Antibody mutations against small, acid-soluble spore protein H

Target, small, acid-soluble spore protein H from Bacillaceae: MRQEVIIIDIQRAQEIMNATNKINVHYRGIPVYLQEVHTNTKTATILPLDELNNEQVVDLDGLFETGP

Starting antibody Fv: VH: QVQLVQSGAEVKKPGSSVKVSCKASGGTFSSYAISWVRQAPGQGLEWMGGISISDGITNYAQKFQGRVTITADESTSTAYMELSSLRSEDTAVYYCARGSGLSVGRALDYWGRGTLVTVSS VL: DIQMTQSPSTLSASVGDRVTITCRASEGVIFAVAWYQQKPGKAPKLLIYKASILQSGVPSRFSGSRSGTEFTLTISSLQPDDFATYYCQQYYNNRPTFGGGTKVEIK

Computed backbone of the complex, before any changes:
């Protein structure tokens, strides 16, 4: 089954960050914890779930939302 | 210096409502999330709910859903918590606390001094 | 909701002892756990966030660790100022929850 790529814009990123239960987000195929959204730069601070000590700031364009 | 100043102690009758205020100073109010945490006498800490100031989005603990309303007024840098249908077991100290970030799921780095609410007949 | 099971509920220790308090999360919370200290009549004070990072101004005798869903607060050499109640908290989602607390009593 092919997953559709859902583009995460600034508003959707803020909705994800405020959701009661965590929504699954990936960066370049790696599941990440979305820690903060930076609207001025269209970036986000993320933590790869397989490298919790590797905090990164990435462009929102690289983030994908996937279902459970 | 971030400071959270809460309104004074209140004595309420069962069935009434209480509204506690939390005025923030220092930092940028719209960059916070404000949480409300209560503590009954001799008991532990209980998160009630919170508000993302910039987005106005609220989240409530399941236990308080339907009885608690959290609001904020950016012009006065003040958050409010209103608890309705008060019962004697709602007697507690009510704290406001700040999470540094735009969502309520944050560690709470600054706390108000607490507001004692006593519910008695 | 995610439950935080904290133990023990009370512990007695002497000055200089190593003290360990644990919390277990009912599901995965990654590192999103904080520890708080509360003294009688006072608001809680943040000690540790992200499971292991000391808040500014917190003495280095406090440390935190994570193993899976189990989180530990350690005081390496208990001091008289450390008599207090300690709480863990998960903040993984937008419904944070606290553990039940651990009262540390000085023998």
């Amino acid at each position: 089954m092919r997953q559709e790529v859902i583009i995460i814009d600034i508003q959707r990123a803020q909705e994800i960050m405020n959701a009661t239960n965590k929504i699954n987000v990936h960066y370049r195929g790696i599941p990440v914890y979305l820690q903060e959204v930076h609207t001025n730069t269209k970036t986000a601070t993320i933590l790869p779930l397989d490298e919790l000590n590797n905090e990164q700031v990435v462009d929102l364009d690289g983030l994908f939302e996937t279902g459970p | 210096q971030v400071q959270l100043v809460q309104s004074g102690a209140e004595v309420k009758k069962p069935g009434s409502s209480v509204k506690v205020s939390c005025k923030a100073s220092g930092g940028t109010f719209s960059s916070y999330a404000i949480s409300w945490v209560r503590q009954a006498p001799g008991q532990g800490l209980e998160w009630m709910g919170g508000i993302s100031i910039s987005d106005g989005i609220t989240n409530y603990a399941q236990k308080f859903q339907g009885r608690v309303t959290i609001t904020a007024d950016e012009s006065t840098s003040t958050a409010y918590m209103e608890l309705s249908s008060l019962r004697s077991e709602d007697t507690a100290v009510y704290y406001c606390a700040r999470g540094s970030g735009l969502s309520v799921g944050r560690a709470l780095d600054y706390w108000g001094r607490g507001t004692l609410v006593t519910v008695s007949s | 909701d995610i439950q935080m099971t904290q133990s023990p509920s009370t512990l007695s220790a002497s000055v200089g002892d190593r003290v360990t308090i644990t919390c277990r999360a009912s599901e995965g919370v990654i590192f999103a756990v904080a520890w708080y200290q509360q003294k009688p009549g006072k608001a809680p004070k943040l000690l540790i966030y992200k499971a292991s990072i000391l808040q500014s101004g917190v003495p280095s005798r406090f440390s935190g660790s994570r193993s899976g869903t189990e989180f530990t607060l350690t005081i390496s050499s208990l001091q008289p100022d450390d008599f207090a109640t300690y709480y863990c908290q998960q903040y993984y989602n937008n419904r944070p929850t606290f553990g039940g607390g651990t009262k540390v009593e000085i023998k």

The site on the target spans helical Gln14, Glu15, Met17 and Asn18; strand residues Tyr33, Gln35, Glu36, Val37 and Leu47; and loop residues Ala19, Thr20, Lys22, Thr39, Leu52 and Glu55. Numbering runs sequentially along each chain, without an antibody scheme. All structures and binding changes here come from computer prediction, and none is a laboratory measurement. Each trial mutates the incumbent, the best design so far, and is compared with it.

1. What does heavy-chain Asn59→Gln/Arg106→Gly with light-chain Asn94→Phe do? Result: A large predicted loss, so the starting design stays. In that design, heavy-chain Asn59 hydrogen-bonds to target Asn18 and Thr20, and heavy-chain Arg106 bonds to the target's Gln35 backbone and forms a salt bridge with its Glu36. Light-chain Asn94 bonds along the target backbone from Met17 to Thr20. The variant cannot be placed reliably, but neither glycine nor phenylalanine has a side chain able to supply such bonds.

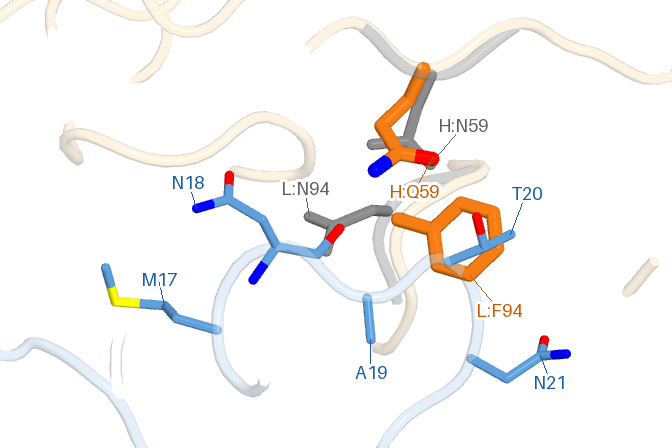
Light-chain Asn94→Phe and heavy-chain Asn59→Gln, laid onto the earlier pose near target Met17 to Asn21, with old side chains gray, new ones orange and target residues blue. These views use one predicted model apiece and draw its polar contacts as dashes; the discussion ignores those that don't recur across predictions.

2. How does heavy-chain Leu102→Arg with light-chain Ala32→Met/Asn94→Ala fare? Result: The variant is predicted to bind better and becomes the incumbent. Heavy-chain Leu102 only grazed the target, whereas arginine pairs with the acidic Glu36 and bonds to the Val37 backbone there. Light-chain Met32 rests against target Tyr33, which alanine hardly reached. Light-chain Ala94 gives up asparagine's side-chain bonds but lies against target Asn18 and bonds backbone to backbone with Ala19. Target Thr20 gains a bond from light-chain Asn93 and loses one from heavy-chain Asn59. Better-filled gaps may explain the gain, though no single mutation can take the credit.

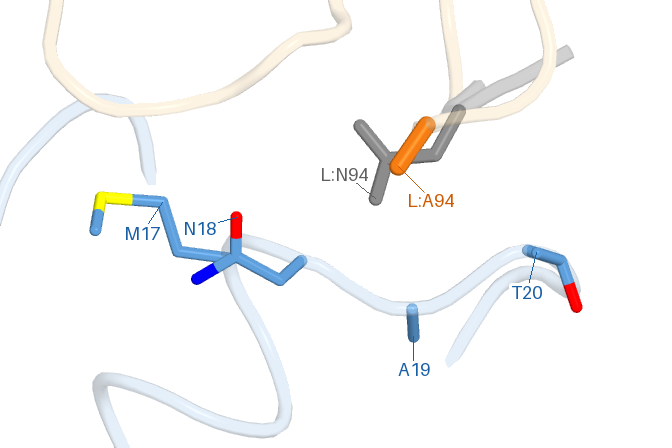
Light-chain Asn94→Ala beside target Met17, Asn18, Ala19 and Thr20.

3. What follows from heavy-chain Ser52→Thr/Gly101→Pro with light-chain Ile30→Val? Result: This is expected to be a much weaker binder, and it is dropped. Heavy-chain Ser52 and Gly101 sat at the fringes of target Asn18 and Glu36, respectively, while light-chain Ile30 met target Tyr33, Leu49 and Leu52. No dependable complex emerges to show what changes. Proline restricts the backbone far more than glycine does, so it may distort CDR-H3.

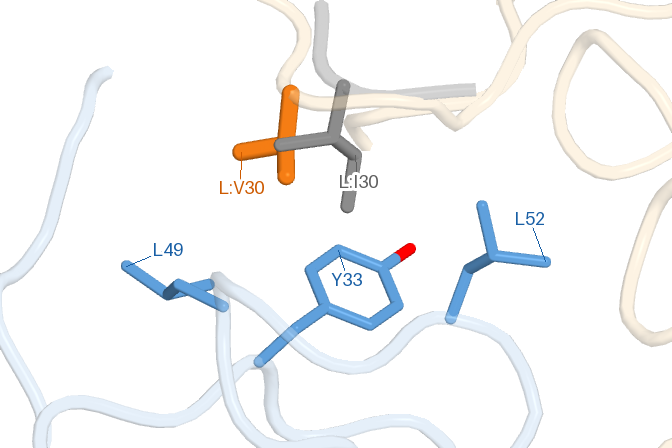
Light-chain Ile30→Val near target Tyr33, Leu49 and Leu52.

4. What about light-chain Tyr91→His/Tyr92→Trp/Ala94→Asn? Result: The set is predicted to diminish binding sharply, and the incumbent stands. Light-chain Tyr91 only brushed target Tyr33, but its neighbor Tyr92 lay against target Lys22 and Tyr33, and Ala94 against target Asn18. The new arrangement is uncertain. Asparagine at 94 was accommodated in the starting design, so suspicion leans toward the two ring replacements.

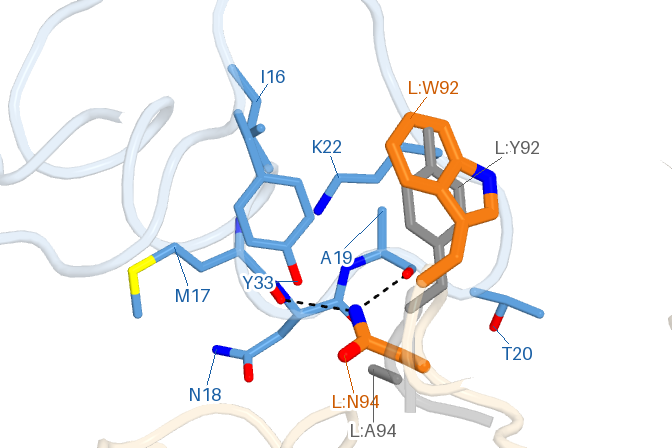
Light-chain Ala94→Asn and Tyr92→Trp near target Asn18, Ala19, Lys22 and Tyr33.

5. How does heavy-chain Asn59→His with light-chain Ile30→Phe/Phe31→Leu compare? Result: It is predicted to bind far worse and is set aside. Heavy-chain Asn59 bonded to the target's Asn18 backbone, while light-chain Ile30 and Phe31 together covered the hydrophobic patch of target Tyr33, Leu47, Leu49 and Leu52. Rings at 59 or 30 might fit poorly, but without a trustworthy structure the cause stays open.

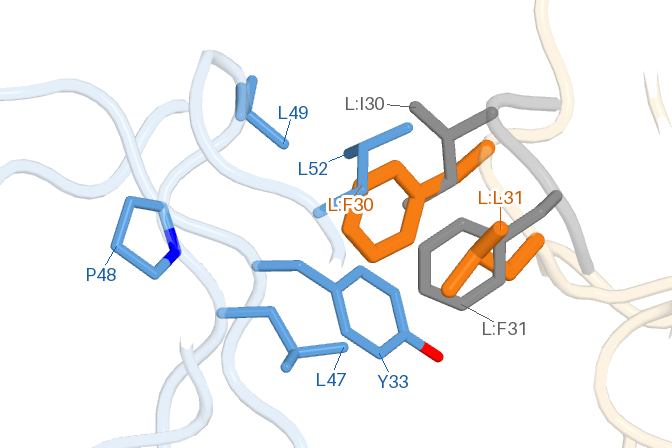
Light-chain Ile30→Phe and Phe31→Leu by target Tyr33, Leu47, Leu49 and Leu52.

6. What happens with heavy-chain Arg102→Lys alone? Result: Predicted binding is essentially unchanged, so arginine stays. Lysine still lies along target Glu36 and bonds to the target's Val37 backbone. The salt bridge to Glu36 gives way to a hydrogen bond from lysine's own backbone, suggesting that this ion pair is dispensable.

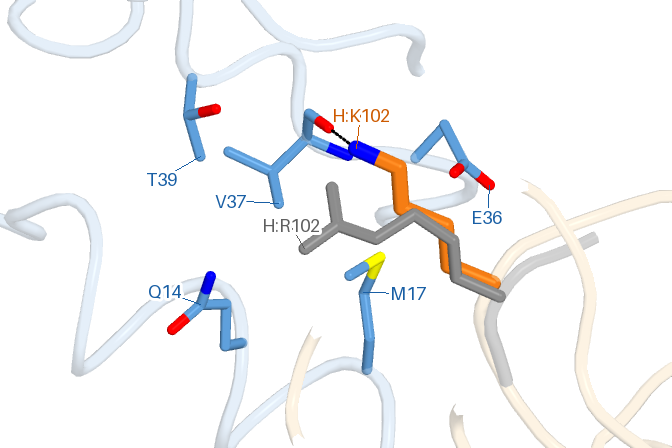
Heavy-chain Arg102→Lys near target Glu36, Val37 and Thr39.

7. And light-chain Phe31→Tyr alone? Result: The prediction is about level, and phenylalanine is retained. Both rings rest against target Leu47 and Leu52. The added hydroxyl finds no bonding partner on the target, as might be expected beside leucines.

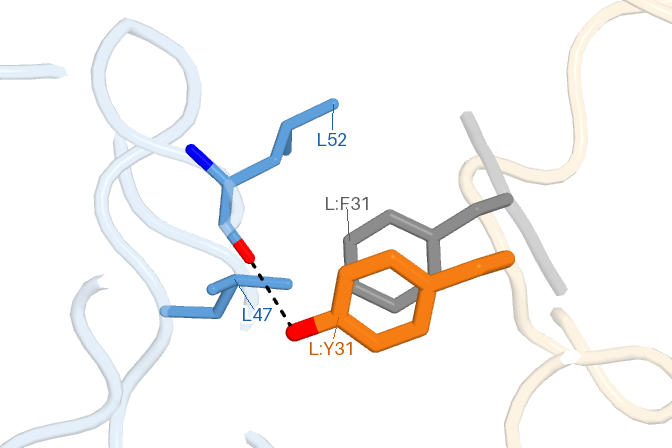
Light-chain Phe31→Tyr against target Leu47 and Leu52.

8. What does light-chain Phe31→Leu do by itself? Result: It is predicted to boost binding and is carried forward. The smaller side chain keeps target Leu52 but lets go of Leu47, so local contacts do not explain the gain. Elsewhere, the heavy-chain Val104 backbone bonds to target Asn18, and light-chain Lys50 bonds to target Gln35. Heavy-chain Asp55 loses its bond to target Asn18, and heavy-chain Arg102 its salt bridge. The antibody may be settling differently, and leucine alone evidently does not account for trial 5.

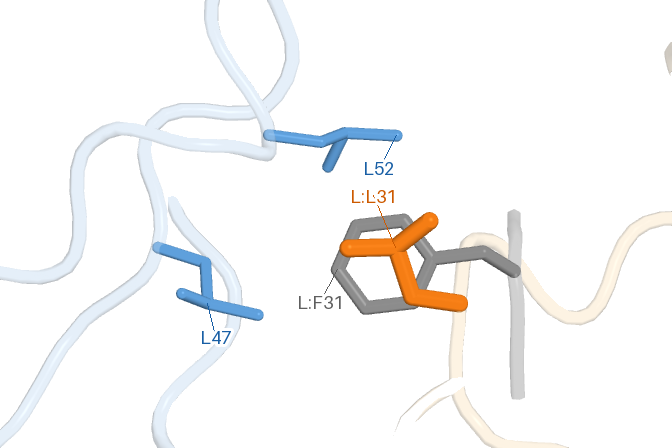
Light-chain Phe31→Leu near target Leu47 and Leu52.

9. How does heavy-chain Arg102→Tyr with light-chain Leu31→Trp/Met32→Leu turn out? Result: The predicted loss is large, and none of these is kept. Heavy-chain residue 102 leaves target Thr39 to lie against Gln14, Met17 and Asn18 of the target helix. Light-chain Trp31 reaches target Leu47, while light-chain Leu32 loses it and retains only Tyr33. The bonds gained in trial 8 vanish, as does light-chain Ile30's contact with target Leu52. The bulky rings may displace their neighbors even as they make contacts themselves.

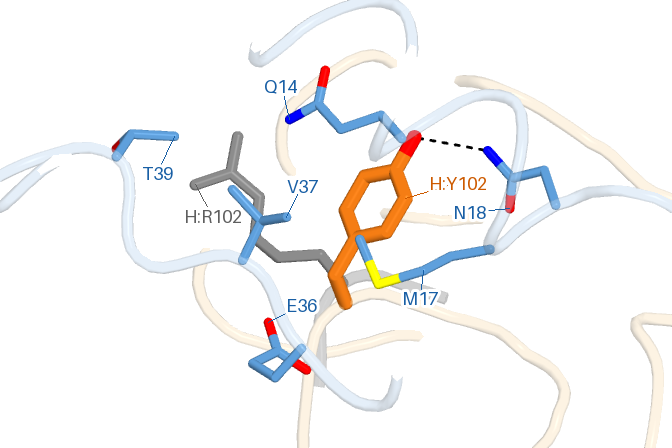
Heavy-chain Arg102→Tyr among target Gln14, Met17, Asn18, Glu36 and Thr39.

10. What comes of heavy-chain Ile57→Arg/Arg102→Trp with light-chain Ile30→Val? Result: No clear change in binding is predicted, and the incumbent remains. Heavy-chain Arg57 keeps isoleucine's contact with target Asn18 and adds a bond to the target's Gln14 backbone. Heavy-chain Trp102 trades target Thr39 for Gln14 and Val37, and bonds to Glu36. The shorter light-chain Val30 loses target Leu49, while heavy-chain Ser103 and Val104 lose bonds to the target helix. Gains and losses may cancel, and a large ring at 102 appears tolerable in this company.

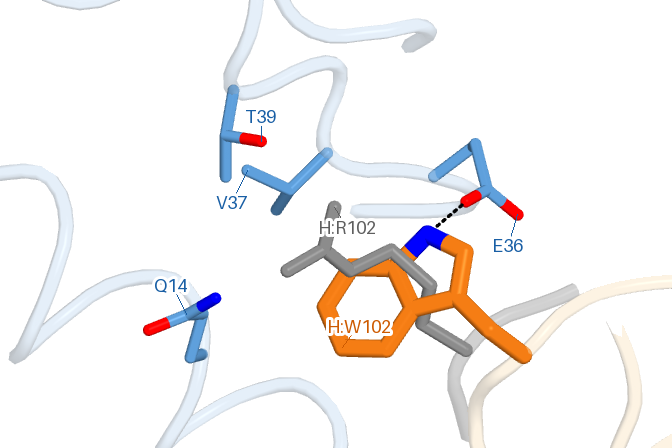
Heavy-chain Arg102→Trp beside target Gln14, Glu36, Val37 and Thr39.

11. What is the effect of heavy-chain Arg102→Ile alone? Result: The variant is expected to bind about equally well and is not adopted. Arginine's contacts with target Glu36 and Thr39 are replaced by nonpolar contact with target Gln14 and Met17. This position apparently needs no positive charge if it can lean on the helix instead.

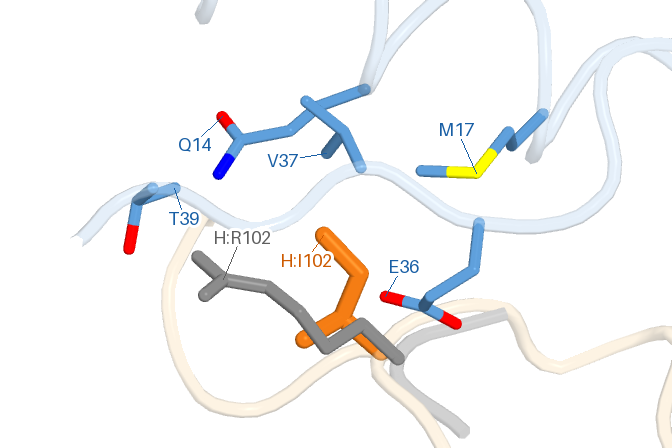
Heavy-chain Arg102→Ile near target Gln14, Met17, Glu36 and Thr39.

12. How about heavy-chain Asp55→Glu/Arg102→Glu with light-chain Met32→Leu? Result: This variant is predicted to bind worse, leaving the incumbent in place. Heavy-chain Glu55 touches target Gln14 as aspartate did. Heavy-chain Glu102 forfeits arginine's bonds and brings a negative charge close to target Glu36, making repulsion a plausible cause. Light-chain Leu32 again misses target Leu47, which may contribute.

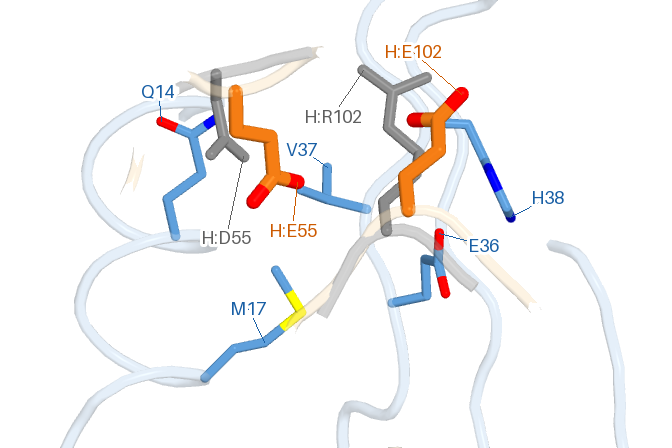
Heavy-chain Arg102→Glu and Asp55→Glu near target Gln14 and Glu36, with the old binder laid onto the new pose.

13. What does heavy-chain Ser103→Gln with light-chain Met32→Leu/Arg95→Gln bring? Result: A weaker binder is expected, so nothing carries over. Heavy-chain Gln103 still touches target Met17 but swaps serine's bond to that residue's backbone for one to target Asn18. Heavy-chain Arg102 loses target Glu36, and heavy-chain Val104 its bond to target Asn18, perhaps because the longer side chain shifts the loop. Light-chain Gln95 keeps target Thr20, while light-chain Leu32 once more lacks target Leu47.

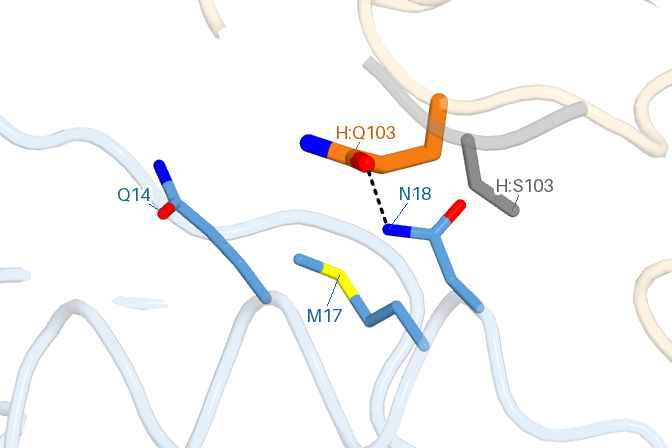
Heavy-chain Ser103→Gln beside target Gln14, Met17 and Asn18.

14. Where does heavy-chain Arg106→Val with light-chain Ile30→Tyr/Tyr92→Arg lead? Result: Predicted binding falls steeply, and the variant is discarded. Short, uncharged heavy-chain Val106 makes no lasting contact, forfeiting arginine's bonds to target Gln35 and Glu36. Light-chain Arg92 keeps a backbone bond to target Tyr33 but loses the ring's contact with Tyr33 and Lys22. Light-chain Tyr30 keeps isoleucine's partners. Heavy-chain Asp55 regains its bond to target Asn18 as heavy-chain Val104 loses its own. The changes at 106 and 92 are the likeliest causes.

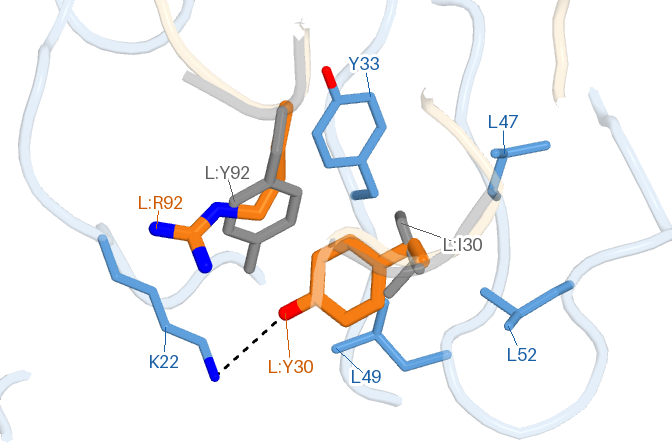
Light-chain Ile30→Tyr and Tyr92→Arg near target Lys22, Tyr33, Leu49 and Leu52.

15. What happens with heavy-chain Asp55→Ser and light-chain Leu31→Phe/Arg95→Leu? Result: A predicted gain makes this the incumbent. Heavy-chain Ser55 stays against target Gln14, while heavy-chain Ser54 gains a bond to Gln14 and heavy-chain Ile57 reaches target Glu15. Removing an acid may ease the approach to that glutamate. Light-chain Phe31 recovers target Leu47, light-chain Ile30 loses target Leu49, and light-chain Leu95 touches target Thr20 as arginine did. Since phenylalanine trailed leucine in trial 8, the benefit may lie in the other mutations or in the combination.

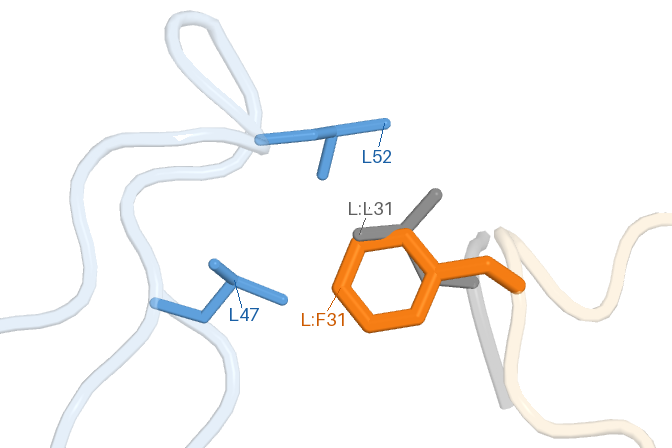
Light-chain Leu31→Phe against target Leu47 and Leu52.

16. How does heavy-chain Leu108→Phe with light-chain Ile30→Leu/Leu95→Arg perform? Result: The predicted difference is negligible, so the incumbent holds. Heavy-chain residue 108 has no persistent target contact in either form. Light-chain Leu30 adds target Leu49 to Tyr33 and Leu52, and light-chain Arg95 keeps target Thr20. Arginine's uneventful return hints that position 95 contributed little in trial 15.

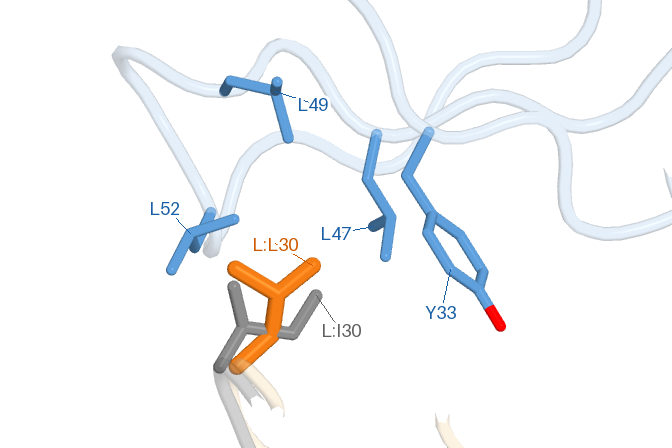
Light-chain Ile30→Leu by target Tyr33, Leu47, Leu49 and Leu52.

17. What does light-chain Phe31→Met/Tyr92→Asn/Ala94→Val do? Result: It is predicted to diminish binding greatly and is not kept. Light-chain Phe31 covered target Leu47 and Leu52, light-chain Tyr92 met target Lys22 and Tyr33, and light-chain Ala94 sat against target Asn18 and Ala19. The variant's position on the target is unresolved. Losing the ring at 92, or placing branched valine so near the target backbone, could be responsible.

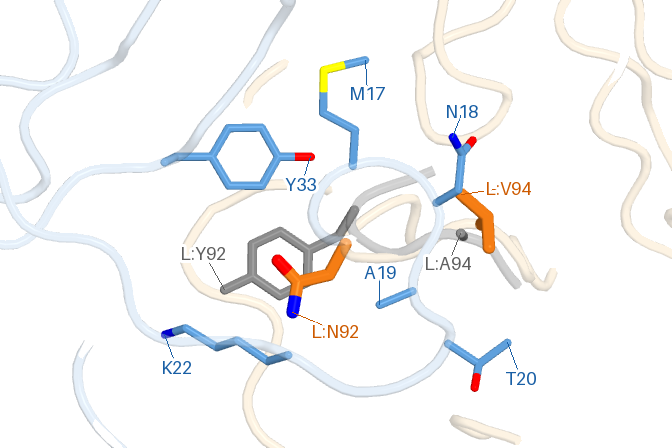
Light-chain Ala94→Val and Tyr92→Asn near target Asn18, Ala19, Lys22 and Tyr33.

The best design overall comes from trial 15 and carries heavy-chain Asp55→Ser/Leu102→Arg with light-chain Ala32→Met/Asn94→Ala/Arg95→Leu. Its interface is modelled with confidence, and it is predicted to bind far better than the starting antibody.

Final design: VH: QVQLVQSGAEVKKPGSSVKVSCKASGGTFSSYAISWVRQAPGQGLEWMGGISISSGITNYAQKFQGRVTITADESTSTAYMELSSLRSEDTAVYYCARGSGRSVGRALDYWGRGTLVTVSS VL: DIQMTQSPSTLSASVGDRVTITCRASEGVIFMVAWYQQKPGKAPKLLIYKASILQSGVPSRFSGSRSGTEFTLTISSLQPDDFATYYCQQYYNALPTFGGGTKVEIK

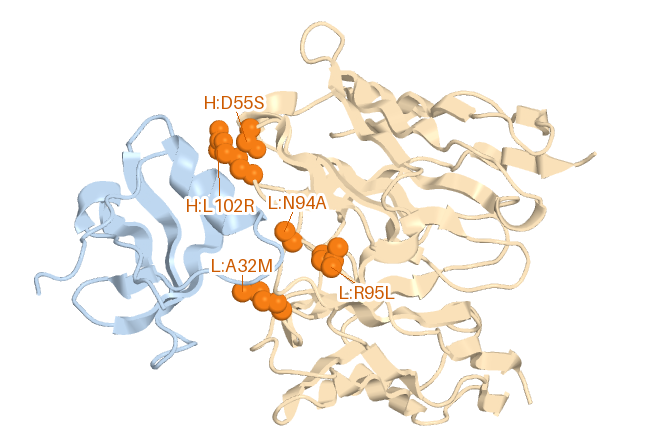
The whole final complex, with the target pale blue, the binder pale orange and side chains that differ from the start as orange spheres.

What does this target want from a binder? On its hydrophobic patch around Tyr33, Leu47 and Leu52, the predictions favor nonpolar light-chain residues: isoleucine or leucine at 30, phenylalanine or leucine at 31 depending on context, and methionine at 32. Light-chain Tyr92 supplies a ring against target Lys22 and Tyr33, and a small residue at light-chain 94 suits the close approach to the target's Ala19 backbone.

Along the target helix, they favor compact hydrogen-bonding residues, namely heavy-chain Ser54, Ser55, Asn59 and Ser103. The target's acids are met by heavy-chain Arg106 at Glu36 and light-chain Lys50 at Glu55. Heavy-chain 102 is more permissive, accepting arginine, lysine or isoleucine.

The predictions argue against an acid at heavy-chain 102, proline at heavy-chain 101, leucine at light-chain 32, and replacing heavy-chain Asn59, heavy-chain Arg106 or light-chain Tyr92. Each of these appears only alongside other mutations, so its individual cost remains an inference.